Designing a nanobody against an anti-sigma factor antagonist

The starting design is a nanobody that sits against a largely helical, hydrophobic face of an anti-sigma factor antagonist from a Bacteroidales bacterium. All structures and binding effects described here are computed, and none has been measured.

Target sequence: MISINKRDRIDIISINSDRIDALTAENLKNEIARVLNKTHPMVILNLEGVYYIDSTGFGCLLTAYKTARDNYGVLKFACSETKVSESFHILNLNTVFEIFENLEDCIRSFSI

Starting nanobody: EVQLVESGGGLVQAGGSLRLSCVASGITSGLFVMAWYRQPPGNERDWVATILGDFTQYADSVKGRFTVSRDNAKNTLYLQMNSLEPEDTATYYCWDFDENIWGQGTLVTVSS

Predicted starting complex, target first:
């Protein structure tokens, strides 16, 4: 379901599906949770190639966000797909999540 | 067919309270992610609040005064508005994320 690349201390999670919805959300939630299950996780969820997220999918992202905070870590989002980016803005989740237009900008944000 | 119907609007004096309801019918995906917007007379539609499961977020202008909640048994989203100000005068709309639909709106007028 996911691919993980490490850049310095950052785990970069890529999604091997073009959708995050009721069919994929439970498995994805569990896989992301394993990455976040450590002290001070530094994680990027790279949503490149994800074209659709329904309400269940956003619930998965919220669960991941809360898990990172509970472990005193950081979860940031890279979102380059227009439709999904618009959904974050319509829901005003851009004021809650740290969302970047591309992976490179998201990676650089950890160096500040 | 999916339909959202807002109600509870009316005329109220500054400092007063109103509770808006948004009743959903025909929804098969549930009411997991929803939002309230408002459109002041002659202005663009502004975001007021989002509910995503148990997560809630509010515009700065309404924080501490407005509370969004949901009753799944009644398929109803609520907006409790307290300490109303003349600047809260607007048509209030509910919006469902999964169906990407709006209600017809309910007018709230706050007199000074």

Residues are numbered sequentially along each chain, without an antibody numbering scheme. The nanobody's CDR1 lies over target Ser55, Gly59 and Leu91, while CDR2 covers target Phe58, Leu62, Leu93 and Val96. CDR3 spans target Ile53 to Ser55 and reaches Phe58, Ser87, Ile90 and Leu91. From the framework, Tyr37 hydrogen-bonds to the backbone of target Ile90, and Trp47 rests on target Asn92.

Mutations are always in the nanobody. Each candidate is built from and compared with the parent sequence, the best design so far, which changes only when a candidate improves on it.

The first candidate is Phe32Tyr in CDR1, where the phenylalanine lies against target Ser55 and Gly59. The mutation is predicted to be neutral and is not kept. Tyrosine touches only Ser55, and its hydroxyl finds no partner on the target, which may explain the lack of gain.

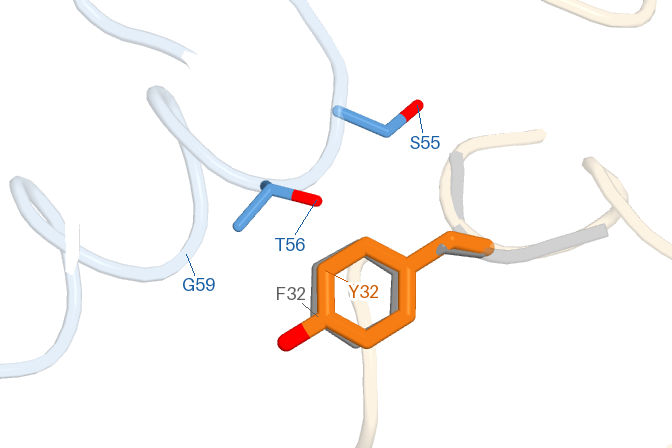
Phe32Tyr near target Ser55, Thr56 and Gly59, with the old side chain gray, the new one orange and target residues blue. Each close-up shows one of several predicted models, with close polar atoms joined by dashes; the text counts only contacts that most of the models share.

Next, Thr50Ile is paired with Phe97Trp. Thr50 in CDR2 hydrogen-bonds to the backbone of target Leu91, and Phe97 in CDR3 contacts target Ile53, Asp54, Ser55, Phe58, Ser87 and Leu91. Predicted affinity falls sharply. The nanobody can no longer be placed reliably, and the missing hydroxyl, the larger ring or both could be responsible.

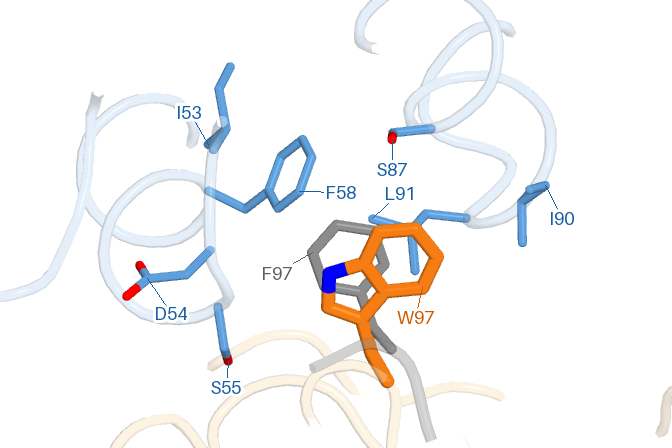
Phe97Trp among target Ile53, Asp54, Ser55, Phe58, Ser87, Ile90 and Leu91.

Another candidate combines Thr50Ile with Trp95Ile, changing both the hydrogen-bonding threonine and a CDR3 ring that covers target Ile90 and Leu91. Predicted binding is reduced. The pose is again uncertain, and the loss of a polar anchor cannot be separated from the loss of a broad aromatic surface.

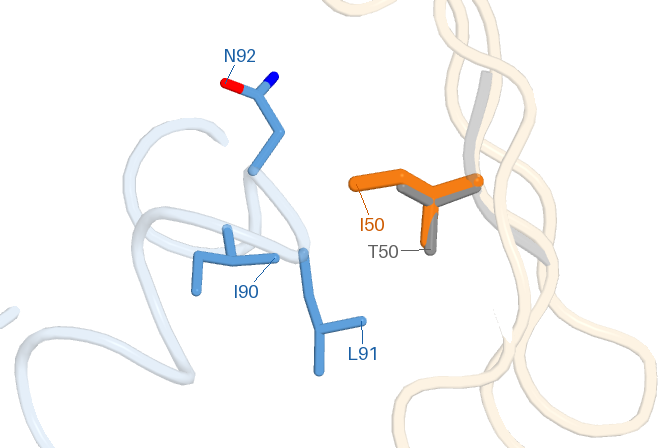
Thr50Ile, laid onto the parent's pose, beside target Ile90, Leu91 and Asn92.

Gln57Arg alters a CDR2 residue that hydrogen-bonds to target Thr95 and leans on Val96. Predicted binding is essentially unchanged, so glutamine stays. Arginine makes the same contacts, suggesting that a long polar side chain serves here and that positive charge adds little.

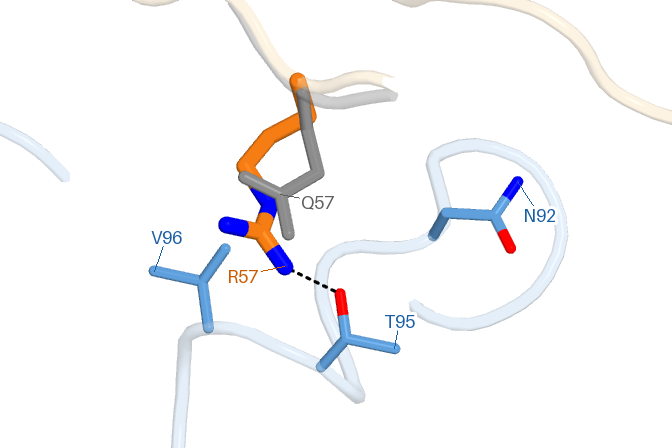
Gln57Arg beside target Asn92, Thr95 and Val96.

Thr50Leu changes only the residue that bonds to the backbone of target Leu91. It is predicted to be deleterious. No dependable pose emerges, but leucine is larger than threonine and has no hydroxyl, so it probably crowds the site while leaving a backbone group unpaired.

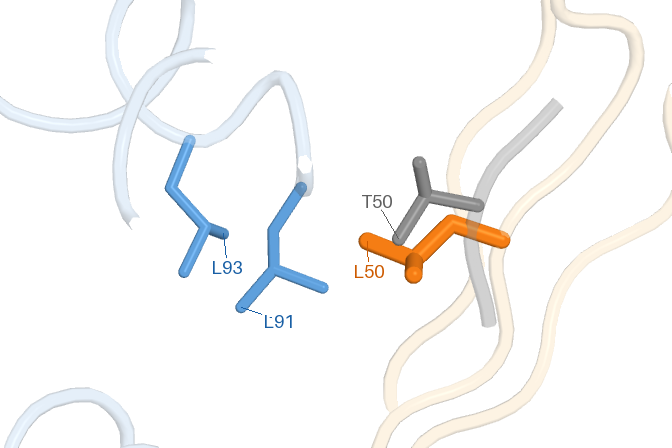
Thr50Leu beside target Leu91 and Leu93.

Phe97Pro and Asp98Pro come together in CDR3. They replace the ring that reaches target Phe58 and Leu91, and an aspartate that hydrogen-bonds to both the backbone and side chain of target Ser55. The modelled interface deteriorates. With the binding geometry unresolved, lost side-chain contacts and a loop distorted by consecutive prolines are both plausible causes.

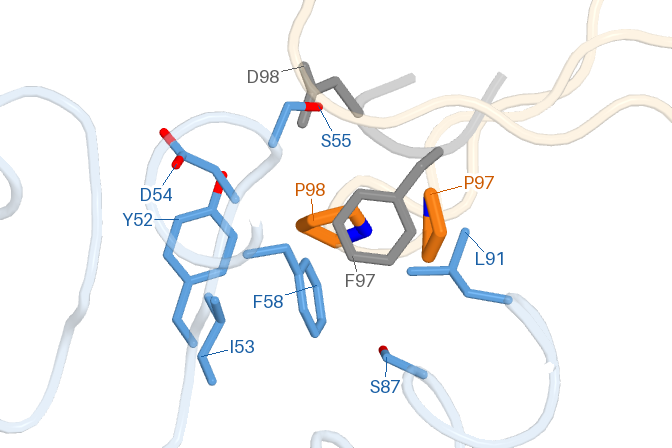
Phe97Pro and Asp98Pro near target Tyr52 to Ser55, Phe58, Ser87 and Leu91.

Phe97Tyr adds a hydroxyl to the ring lying among target Ile53, Asp54, Ser55, Phe58, Ser87 and Leu91. Predicted affinity rises, and this becomes the parent sequence. Tyrosine retains those contacts except Ser55, and forms hydrogen bonds to Ser87 and the backbone of Ile53. Nanobody Phe55 also gains contact with target Leu93. The site seems to suit tyrosine because it offers polar partners beside a hydrophobic surface.

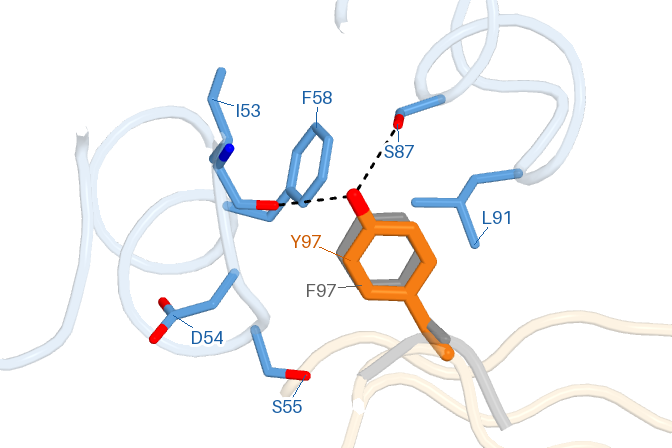
Phe97Tyr among target Ile53, Asp54, Ser55, Phe58, Ser87 and Leu91.

In CDR2, Phe55Leu replaces a ring that now touches target Leu62, Leu93 and Val96. This candidate is predicted to bind more tightly, and the parent sequence now carries both Tyr97 and Leu55. Leucine gives up Leu93 but holds Leu62 and Val96, while neighbouring nanobody Asp54 forms a salt bridge with target Lys66. The smaller hydrophobic side chain may let the loop settle more comfortably.

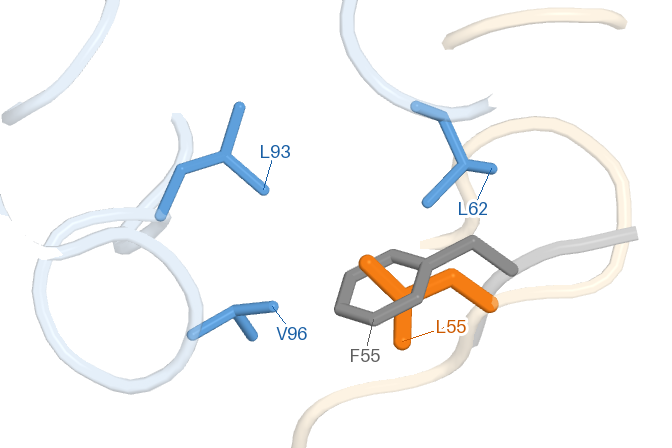
Phe55Leu against target Leu62, Leu93 and Val96.

Asp98His replaces the carboxylate that hydrogen-bonds to target Ser55. Predicted binding is reduced. Histidine only grazes target Tyr52 and Ser55, and nanobody Gln57 loses its bond to target Thr95. A compact acceptor probably fits this serine, near the start of a helix, better than an imidazole ring does.

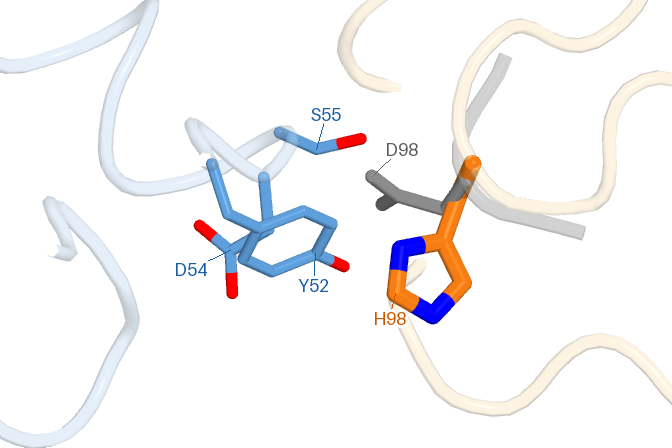
Asp98His near target Tyr52, Asp54 and Ser55.

Asp54Tyr puts an aromatic ring in place of the CDR2 partner of target Lys66. Predicted affinity falls. Tyrosine makes no persistent contact with the target. Nanobody Gln57 gains a bond to the backbone of target Asn92, but Thr50 loses the packing it has against target Leu91 in the parent. The ring apparently shifts CDR2 while offering nothing in place of the salt bridge.

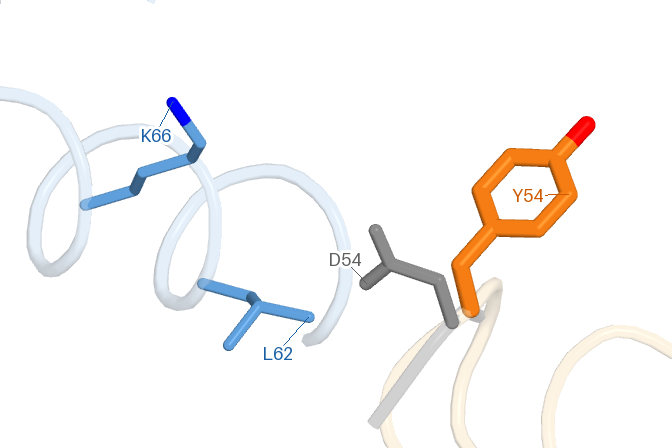
Asp54Tyr near target Leu62 and Lys66.

Asp54Glu with Tyr97Ser lengthens the acid facing target Lys66 and shortens the residue bonded to target Ile53 and Ser87. The pair is predicted to be deleterious. Glutamate keeps the salt bridge, whereas serine trades all the tyrosine's contacts for a hydrogen bond to target Ser55. Nanobody Gln57 also loses its bond to target Thr95, and Asp98 its packing against target Ser55. The missing ring is the likelier cause, though neither mutation is tested alone.

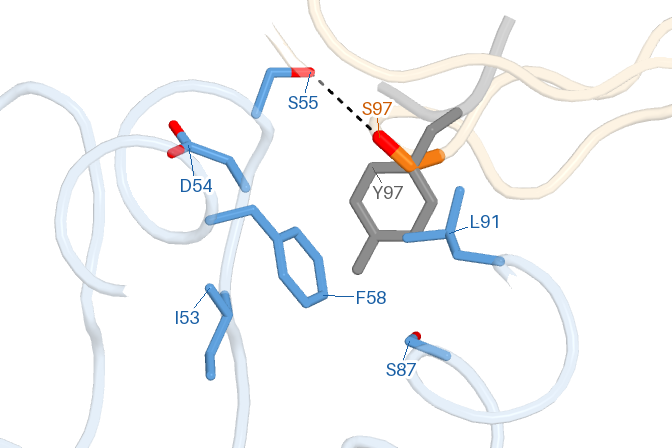
Tyr97Ser among target Ile53, Asp54, Ser55, Phe58, Ser87 and Leu91.

Thr50Val and Leu55Ala change the hydrogen-bond partner of target Leu91 and the side chain covering target Leu62 and Val96. The modelled interface deteriorates severely, leaving no trustworthy pose. Valine mimics threonine's shape without its hydroxyl, and alanine has little of leucine's reach, so either could contribute.

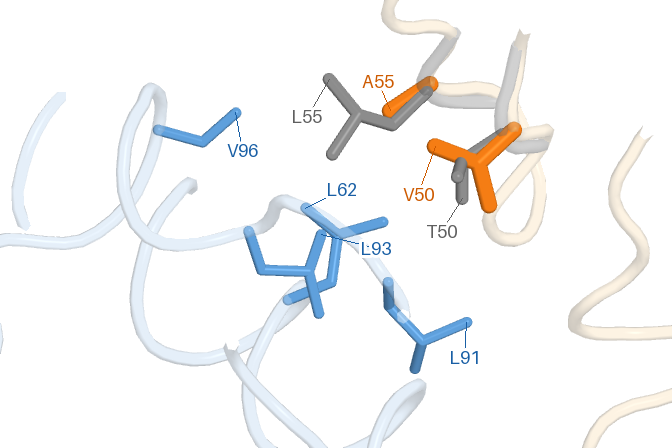
Leu55Ala and Thr50Val, laid onto the parent's pose, near target Leu62, Leu91, Leu93 and Val96.

Leu55Gly, on its own, removes the side chain resting on target Leu62 and Val96. Predicted binding is greatly reduced, and the nanobody's placement becomes uncertain. Since both phenylalanine and leucine support a defined interface, this position probably needs hydrophobic bulk, although glycine may also loosen the loop.

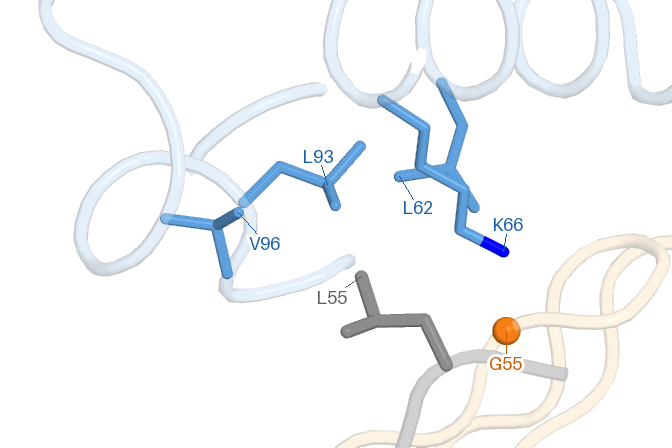
Leu55Gly near target Leu62, Lys66, Leu93 and Val96.

Leu52Gly makes the same substitution at the CDR2 residue that nestles among target Phe58, Leu62 and Leu93. Predicted affinity falls steeply. The model cannot settle on a bound arrangement, but glycine would be expected to leave a gap over the middle of the hydrophobic patch.

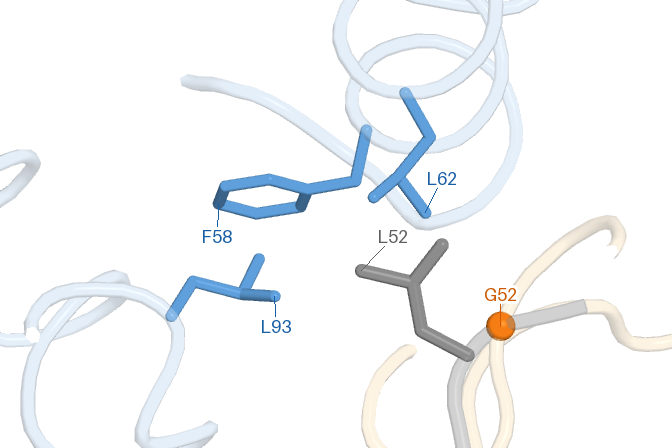
Leu52Gly facing target Phe58, Leu62 and Leu93.

Asp54Trp exchanges the salt bridge to target Lys66 for a large indole ring. This candidate is predicted to bind more weakly. Tryptophan does lie against target Leu62 and Lys66, and nanobody Gln57 bonds to the backbone of target Asn92, but Thr50 loses both its hydrogen bond and its packing with target Leu91. As with tyrosine, bulk here seems to disturb contacts elsewhere in CDR2.

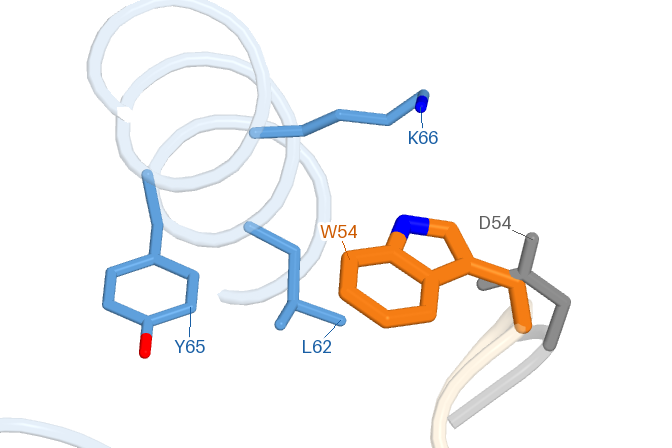
Asp54Trp beside target Leu62, Tyr65 and Lys66.

Val33Ile enlarges a CDR1 side chain that touches target Ser55 and Leu91. The mutation is predicted to be deleterious. Isoleucine additionally reaches target Phe58, and nanobody Gln57 and Tyr97 gain contacts with target Asn92 and Ser55, respectively. However, nanobody Tyr37 loses its bond to the backbone of target Ile90, and Thr50 loses its hold on target Leu91. The extra packing appears to displace more valuable interactions.

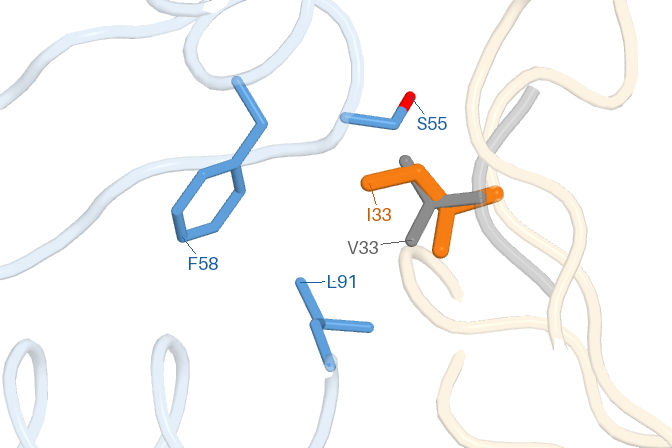
Val33Ile against target Ser55, Phe58 and Leu91.

Leu52Pro returns to the leucine among target Phe58, Leu62 and Leu93. It is predicted to be strongly deleterious, with no reliable pose. Proline is nonpolar but short, and it constrains the backbone. Together with the glycine result, this suggests a need for leucine's reach, an undisturbed loop shape or both.

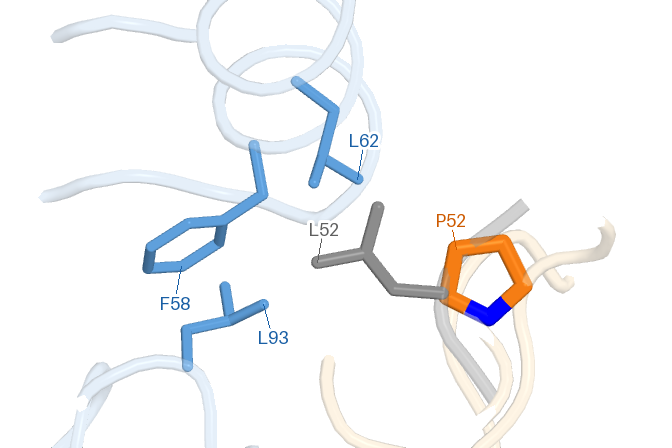
Leu52Pro facing target Phe58, Leu62 and Leu93.

Val33Leu and Asp54Asn together change the residue touching target Ser55 and Leu91 and the acid paired with target Lys66. Predicted binding is greatly improved, and both mutations enter the parent sequence. Leucine keeps valine's contacts and adds target Phe58, while the backbone hydrogen bonds from nanobody Tyr37 and Thr50 survive. Branching farther from the backbone than isoleucine, it may fill the space with less disruption. Asparagine has no lasting target contact, so the salt bridge is dispensable in this combination. Neither mutation can be credited separately.

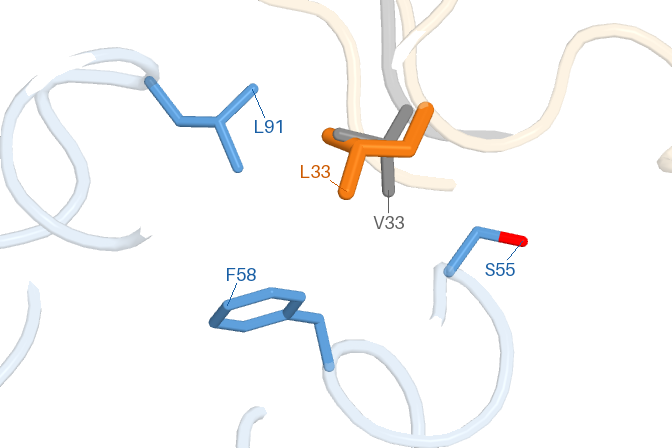
Val33Leu against target Ser55, Phe58 and Leu91.

Leu33Ile with Tyr97Asn alters two residues that both touch target Phe58 and Leu91, the tyrosine also bonding to target Ile53 and Ser87. Predicted affinity falls markedly. Isoleucine keeps leucine's contacts and adds a backbone hydrogen bond to target Ser55, while asparagine preserves the tyrosine's hydrogen bonds but none of its packing. Nanobody Tyr37 gains contact with target Ile90, but Phe32, Leu55 and Gln57 lose contacts with target Gly59, Val96 and Thr95, respectively. Hydrogen bonds may be unable to replace the ring, though isoleucine could share the blame.

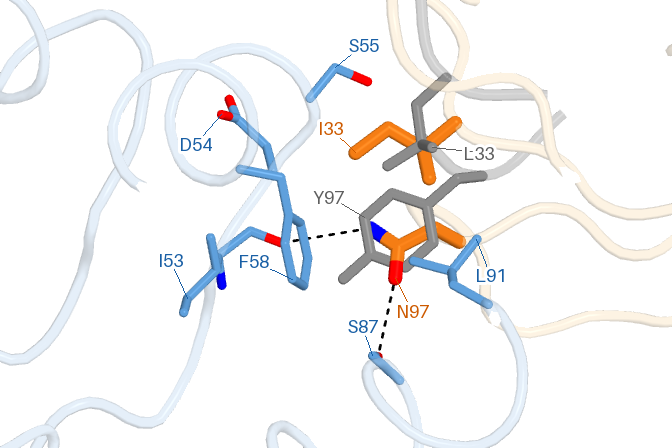
Tyr97Asn and Leu33Ile near target Ile53, Asp54, Ser55, Phe58, Ser87 and Leu91.

The best design overall carries Val33Leu, Asp54Asn, Phe55Leu and Phe97Tyr. It is predicted to bind far more tightly than the start, and its interface is modelled with confidence.

Final nanobody: EVQLVESGGGLVQAGGSLRLSCVASGITSGLFLMAWYRQPPGNERDWVATILGNLTQYADSVKGRFTVSRDNAKNTLYLQMNSLEPEDTATYYCWDYDENIWGQGTLVTVSS

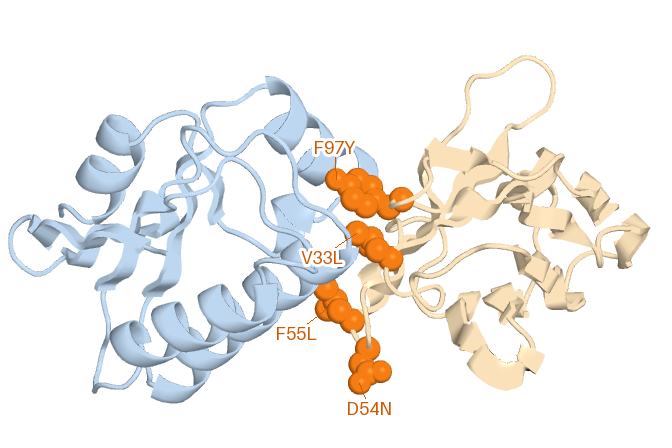
The final complex, with the target pale blue, the nanobody pale orange and side chains that differ from the start shown as orange spheres.

The predictions favor a binder that covers target Phe58, Leu62, Leu91, Leu93 and Val96 with well-fitted hydrophobic side chains. Leucines at nanobody positions 33, 52 and 55 do this, although the evidence for Leu33 comes jointly with Asn54. Position 97 favors tyrosine, which combines ring packing with hydrogen bonds to target Ile53 and Ser87. Trp95 remains over target Ile90 and Leu91, but is never tested alone.

Around this core, the predictions favor keeping nanobody Tyr37 and Thr50 bonded to the target backbone at Ile90 and Leu91. Nanobody Asp98 fares better than histidine against target Ser55, even though it ends up near the like charge of target Asp54. Position 54 of the nanobody seems to suit a small polar residue and need not be charged, while position 32 tolerates phenylalanine or tyrosine and position 57 glutamine or arginine.

The changes to avoid, by these predictions, are nonpolar replacements for nanobody Thr50, glycine or proline at 52, glycine at 55, large aromatics at 54, isoleucine at 33 and probably any loss of the ring at 97. Added contact appears most useful when it leaves the existing backbone hydrogen bonds in place.